# Mutating a helical minibinder against a Nocardia YbaB/EbfC protein

The target is a YbaB/EbfC DNA-binding family protein from Nocardia. All structures and binding effects described here are predicted by computation, and none is measured.

Target sequence: MSAEMDALVANATQKLEALEAALYGLKQVRGRHTTDDGSVTVEVDSDGALVALSLAETVTSLPPAEVGQLIVWACRQAAEDAGNQRSKVVATLNESFVPPANPAGGTIGGGPDSA

Starting design: SSLEENFTRYISELEEKFEKEAREYEEKRKKEEETEEIEEREEKIRLLRRLIRKMQRVFEKIQRLTNL

The predicted pose of the binder on its target:
Amino acid sequence: MSAEMDALVANATQKLEALEAALYGLKQVRGRHTTDDGSVTVEVDSDGALVALSLAETVTSLPPAEVGQLIVWACRQAAEDAGNQRSKVVATLNESFVPPANPAGGTIGGGPDSA
Amino acid sequence: SSLEENFTRYISELEEKFEKEAREYEEKRKKEEETEEIEEREEKIRLLRRLIRKMQRVFEKIQRLTNL
């Protein structure tokens, strides 16, 4: 009983640490995109909200409507970039929760998966 | 998603094992006088319950950030 309880606590602590590391990593995600001509650079947070916008002098040669379209496009690309980064964090976290291939009565939910 | 499935499976299995250990401990407690060993077991039970709740809360935050 006490050895089993100690194992449950240790395993749960390890899983919580993995969850907390993933949460921190997700909060650090920033999506970023610079248009091909370098005129617009955007940065979005992990929710896709715009947190930085930089316009180069070259935007002054464009009609305002085109600049607006470039900004919207760049935001979409930055959001896709953030999404790709989030997917990588999730994949890493999932590896720690993959059940052992052969559960011969070992640890609960298994320890970290080496695969 | 596979993360949601794997997390849910882990939590369900952990809750089952926790309830079994807590029940066995409660039966043992009724037979024994209060001791330092009993107090340590109670602290571990409370700790495990807190860990389970914390994992669920952190997972919910992860779901919001990833739309799982």
């Amino acid at each position: 009983m006490s050895a089993e309880m100690d194992a449950l606590v240790a395993n749960a602590t390890q899983k919580l640490e993995a969850l907390e590391a993933a949460l921190y990593g997700l909060k650090q995600v920033r999506g970023r995109h610079t248009t091909d001509d370098g005129s617009v650079t955007v940065e979005v947070d992990s929710d896709g909200a715009l947190v930085a916008l930089s316009l180069a002098e070259t935007v002054t040669s464009l009609p305002p409507a085109e600049v607006g379209q470039l900004i919207v496009w760049a935001c979409r690309q930055a959001a896709e970039d953030a999404g790709n980064q989030r997917s990588k964090v999730v994949a890493t976290l999932n590896e720690s929760f993959v059940p052992p291939a052969n559960p011969a009565g070992g640890t609960i939910g298994g320890g970290p998966d080496s695969a | 998603s596979s993360l949601e499935e794997n997390f849910t499976r882990y939590i369900s299995e952990l809750e089952e094992k926790f309830e079994k250990e807590a029940r066995e401990y409660e039966e043992k407690r009724k037979k024994e006088e209060e001791t330092e060993e009993i107090e340590e077991r109670e602290e571990k039970i409370r700790l495990l319950r807190r860990l389970i709740r914390k994992m669920q809360r952190v997972f919910e935050k992860i779901q919001r950030l990833t739309n799982l």

The 68-residue binder lays two helices against the target. Its first helix reaches target N94 and F97 through L3, N6, F7 and Y10. Its second runs along the target's N-terminal helix, where binder L47, L48, L51, M55, V58 and I62 meet a largely hydrophobic stripe from target L8 to L26.

Each step mutates the reference, the best design so far. Mutated positions always belong to the binder.

## Step 1: S2->Q, R9->Y, Y10->F, L65->F

These mutations together reduce predicted binding. In the first helix, Q2 loses the hydrogen bond to target N94, and F10, lacking a hydroxyl, loses the one to target N11. Y9 gains packing against target P99, and F65 spreads onto target L23 and K27. The lost hydrogen bonds may outweigh the added packing. The starting design remains the reference.

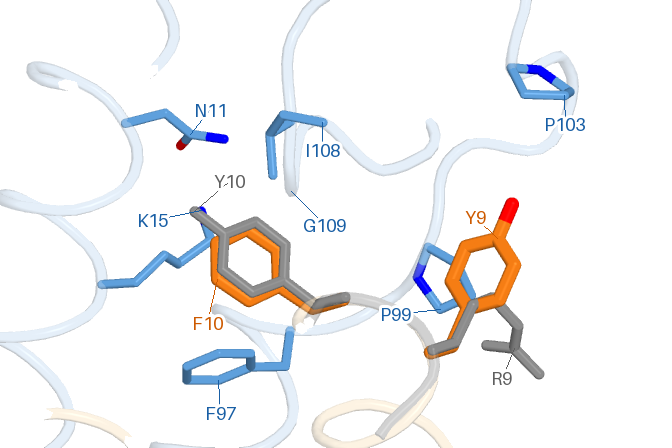
Y10->F and R9->Y near target N11, K15, F97 and P99, with old side chains gray, new ones orange and target residues blue. Dashes in these pictures mark polar contacts in a single prediction; the text counts only contacts that most of the models share.

## Step 2: E34->L

The variant comes out ahead in the prediction. Position 34 lies in the loop between the binder's helices, and neither side chain holds a contact with the target, so the interface offers no explanation. L34 is carried forward.

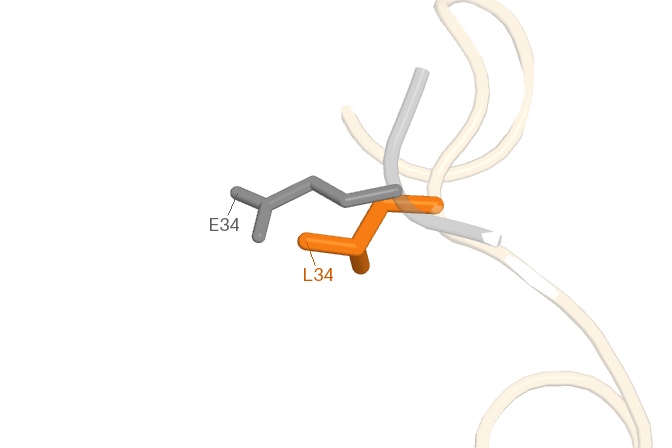
E34->L, with no target residue close enough to be drawn.

## Step 3: E40->I

Predicted binding is unchanged. This second-helix position makes no lasting target contact as glutamate or isoleucine, so the new hydrophobic surface apparently finds no partner. E40 stays.

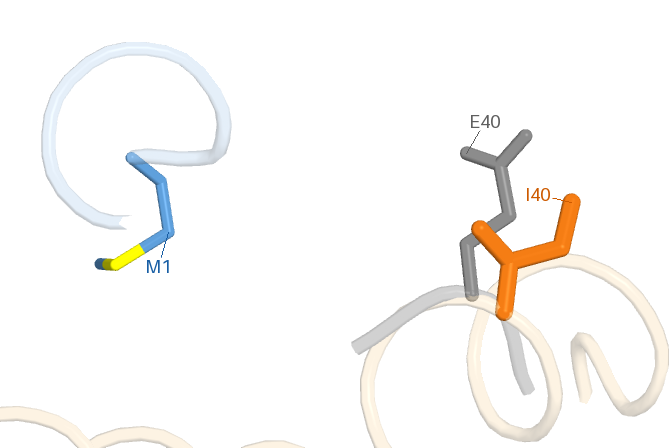
E40->I and target M1.

## Step 4: E4->I, K17->R, R41->F, T66->A

This set is predicted to bind more tightly. R17 keeps the lysine's packing on target L8 and trades target I108 for a salt bridge with target E4. F41 settles against target S2 and M5, where the arginine only grazed S2. A66 keeps target L26 but loses V90, and binder I4 makes no steady contact.

Both the salt bridge and the aromatic packing are plausible contributors, but this step cannot separate them. All four mutations enter the reference.

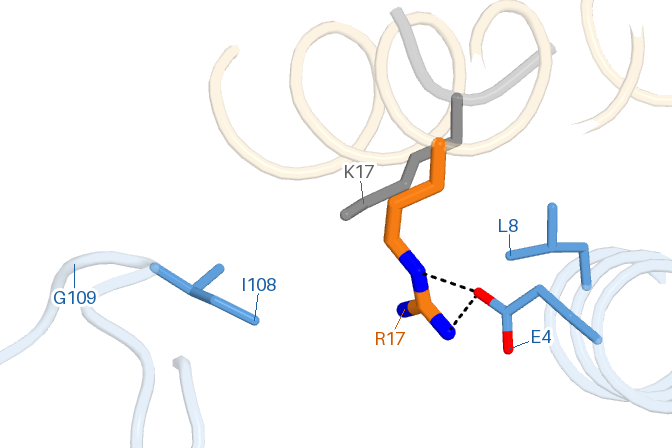
K17->R beside target E4, L8 and I108.

## Step 5: L51->V

The variant scores level with the reference. In the middle of the second helix, valine keeps the leucine's contact with target A12 and also touches L16. A smaller nonpolar side chain seems sufficient here, though the reference keeps L51.

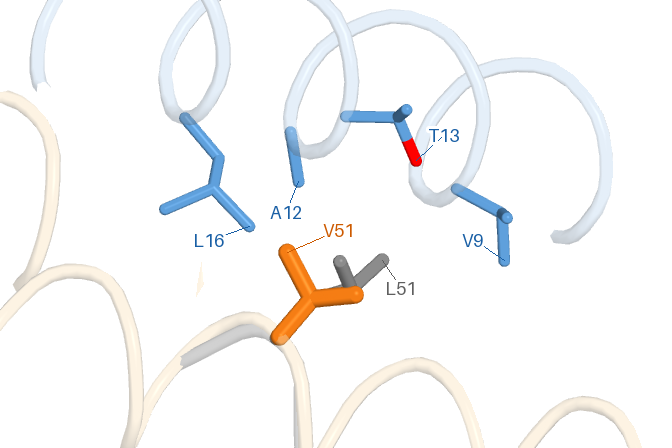
L51->V facing target V9, A12, T13 and L16.

## Step 6: F7->I, R9->Q, L47->T, L51->T

The combination falls far behind in the prediction. I7 touches target L93 and F97 but no longer reaches L19. Q9 leaves target P99, T47 nearly loses target V9, and T51 lies against target A12 and L16. Binder M55 also loses target A12 and K15. Thinner packing along both helices is a likely cause, and the set is dropped.

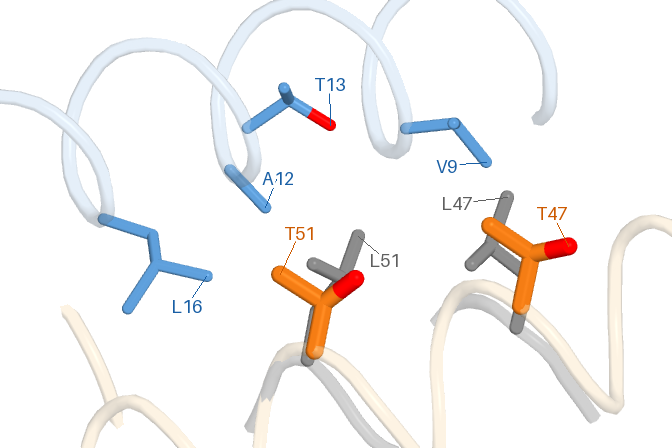
L51->T and L47->T near target V9, A12, T13 and L16.

## Step 7: E13->T

Predicted binding holds steady. E13, in the first helix, has no stable contact in the reference, and threonine only brushes target I108. Neither seems to contribute much, and E13 is retained.

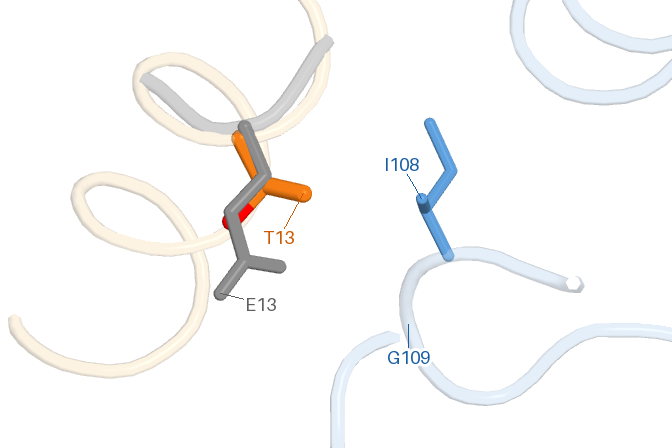
E13->T near target I108 and G109.

## Step 8: N6->L, E13->F, L51->E, I62->V

This variant is predicted to bind worse. L6 still lies against target F97 but cannot hydrogen-bond to N94, and binder L3 loses its backbone bond to that asparagine too. The shorter V62 keeps target L23 and L26 while losing L19 and L93. E51 exchanges packing on target A12 for hydrogen bonds to T13, and F13 finds target G109 and G111. Any of the losses could be responsible, and the reference stands.

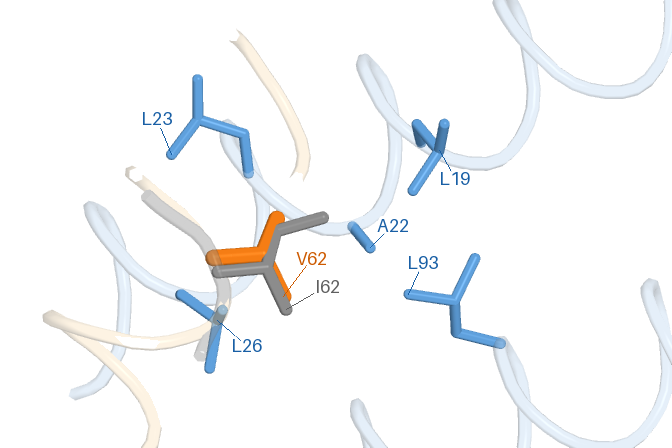
I62->V among target L19, L23, L26 and L93.

## Step 9: R9->E, E13->Q, F18->L, L47->I

The prediction shows no clear difference. E9 gives up target P99, Q13 grazes target I108, and L18 only skims target M5, against which the phenylalanine packed. I47 preserves the contact with target V9. The weakened first-helix contacts appear peripheral, unless the changes offset one another. None is kept.

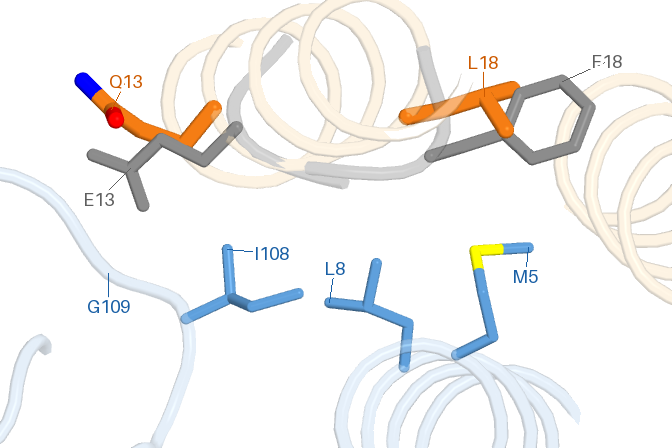
F18->L and E13->Q near target M5, L8 and I108.

## Step 10: L65->E

Predicted binding stays about the same. Near the end of the second helix, glutamate rests against target L26 and K27 just as leucine does. This edge of the interface is probably exposed enough to accept a charge. L65 remains.

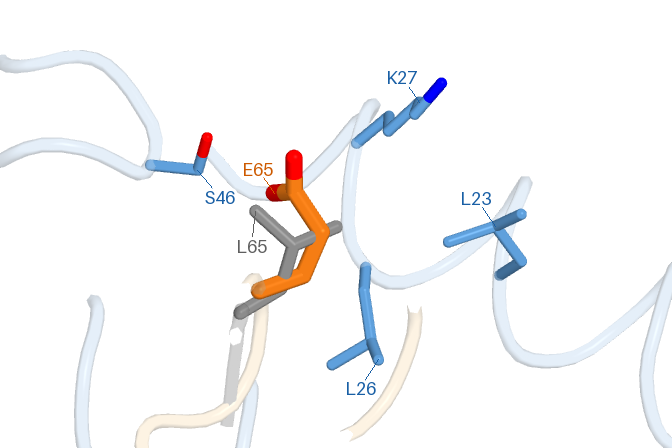
L65->E beside target L23, L26 and K27.

## Step 11: L51->E, K54->N, V58->R, K61->E

The variant scores far below the reference. R58 keeps only target E20, losing the valine's packing on L19 and L23. E51 touches target A12 and hydrogen-bonds to T13, while N54 and E61 retain target L16 and L23, respectively. Placing charges at 51 and 58, over the hydrophobic stripe, is the likely cost, although their shares are unknown. The set is discarded.

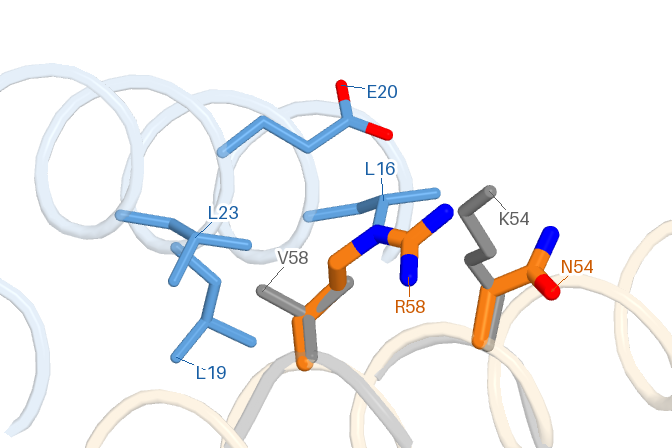
V58->R and K54->N opposite target L16, L19, E20 and L23.

## Step 12: L51->T

Alone, this mutation leaves predicted binding essentially unchanged. Threonine keeps target A12 and adds L16, as the similarly shaped valine does. A small polar group is therefore tolerated, and the drop in step 6 probably involves the other mutations. The reference keeps leucine.

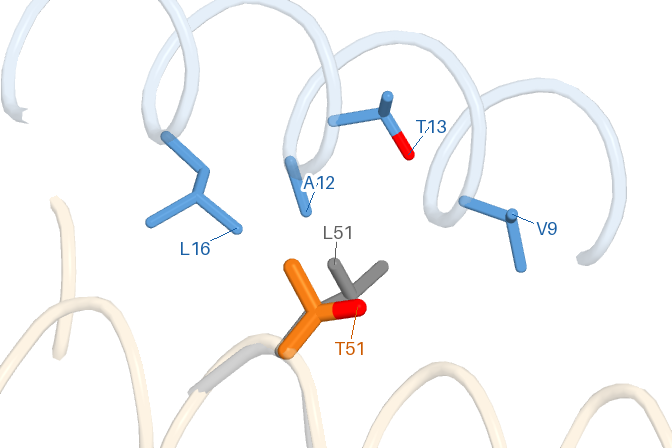
L51->T near target V9, A12, T13 and L16.

## Step 13: F7->R, E13->D, F41->Y, L51->H

The design is predicted to bind much more weakly. R7 holds neither of the phenylalanine's partners, target L19 and F97. H51 presses against target A12, T13 and L16 and hydrogen-bonds to T13. Y41 keeps target M5 but loses S2, and D13 makes no steady contact. Binder L47, M55 and V58 also shed contacts. The lost ring at 7 and the bulky polar group at 51 are both suspects, and nothing is carried forward.

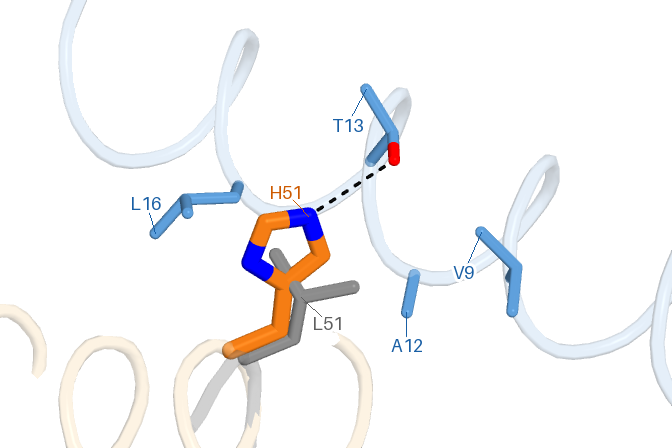
L51->H facing target V9, A12, T13 and L16.

## Step 14: R17->Q

The variant ties with the reference in the prediction. Glutamine still lies against target L8 but loses the salt bridge to target E4. That bridge appears dispensable, which weakens it as an explanation for step 4. R17 stays.

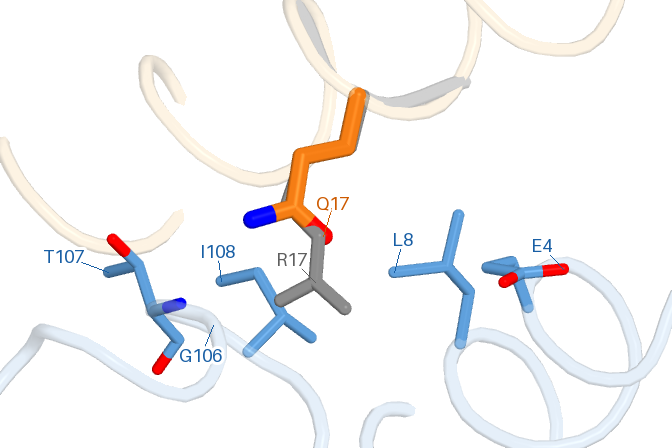
R17->Q near target E4, L8 and I108.

## Step 15: L51->K

Predicted binding is sharply reduced by this single mutation. Lysine keeps target A12 and adds packing and a hydrogen bond at T13, yet it brings a charge into a mostly nonpolar patch. The cost of shielding that charge from water probably exceeds what the bond returns. This fits the tolerance of compact, neutral valine and threonine, and the poorer predictions for sets containing glutamate or histidine. L51 is retained.

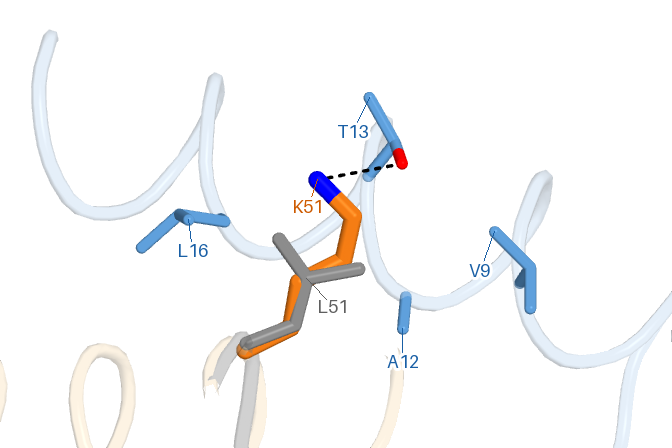
L51->K against target V9, A12, T13 and L16.

## Step 16: K54->R

Predicted binding is much as before. In the second helix, arginine preserves the lysine's contact with target L16 and adds a salt bridge to target E20. Such a pair may gain little if it is exposed to water. K54 stays.

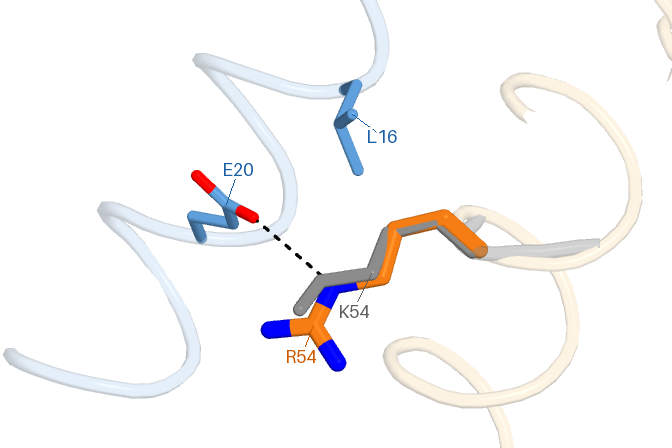
K54->R beside target L16 and E20.

## Step 17: F7->M

The variant comes out behind in the prediction. Methionine touches the same target residues, L19 and F97, so the difference may lie in how well it fills the space. A flat, rigid ring probably fits better than a flexible chain, consistent with the declines in sets containing isoleucine or arginine here. F7 is kept.

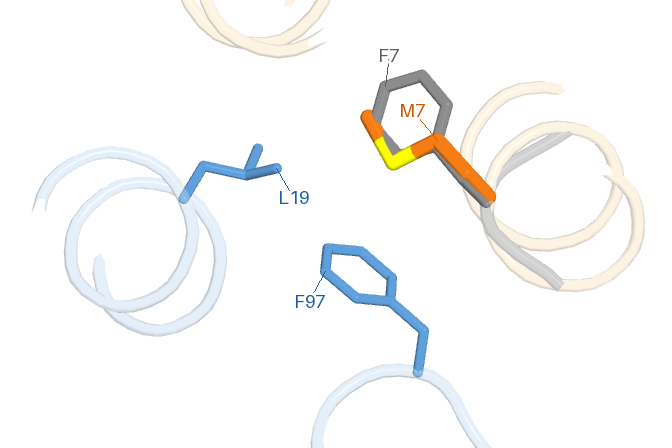
F7->M next to target L19 and F97.

## The final design

The best design is the reference from step 4, carrying E4->I, K17->R, E34->L, R41->F and T66->A. It is predicted to bind better than the start, and its interface is modelled with confidence.

Final sequence: SSLIENFTRYISELEERFEKEAREYEEKRKKEELTEEIEEFEEKIRLLRRLIRKMQRVFEKIQRLANL

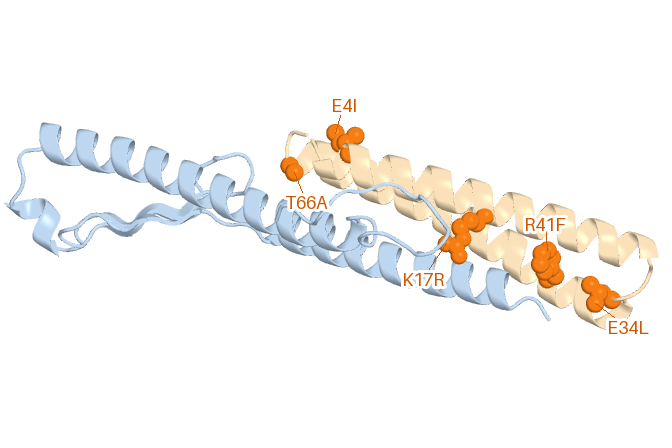
The final complex, with the target pale blue, the binder pale orange and side chains that differ from the start as orange spheres.

## What this target wants from a binder

The predictions favor a continuous nonpolar face along target V9, A12, L16, L19 and L23, supplied by binder positions 47, 48, 51, 55, 58 and 62. Single mutations give the firmest guidance. Position 7 prefers phenylalanine against target L19 and F97, and position 51 accepts leucine, valine or threonine but not lysine.

Evidence from combined mutations is less certain. It favors keeping the hydrogen bonds from binder S2 or N6 to target N94 and from binder Y10 to target N11, along with hydrophobic V58 and I62. Binder F41, against target M5, belongs to an improved set but is never tested alone, and the predicted gain from L34 is unexplained.

Binder positions 13, 17, 40, 54 and 65 tolerate the single substitutions tried, and the salt bridges at 17 and 54 make little predicted difference. The changes to avoid are removing the ring at 7 and putting charged or bulky polar side chains over the hydrophobic stripe, even when they offer a new hydrogen bond.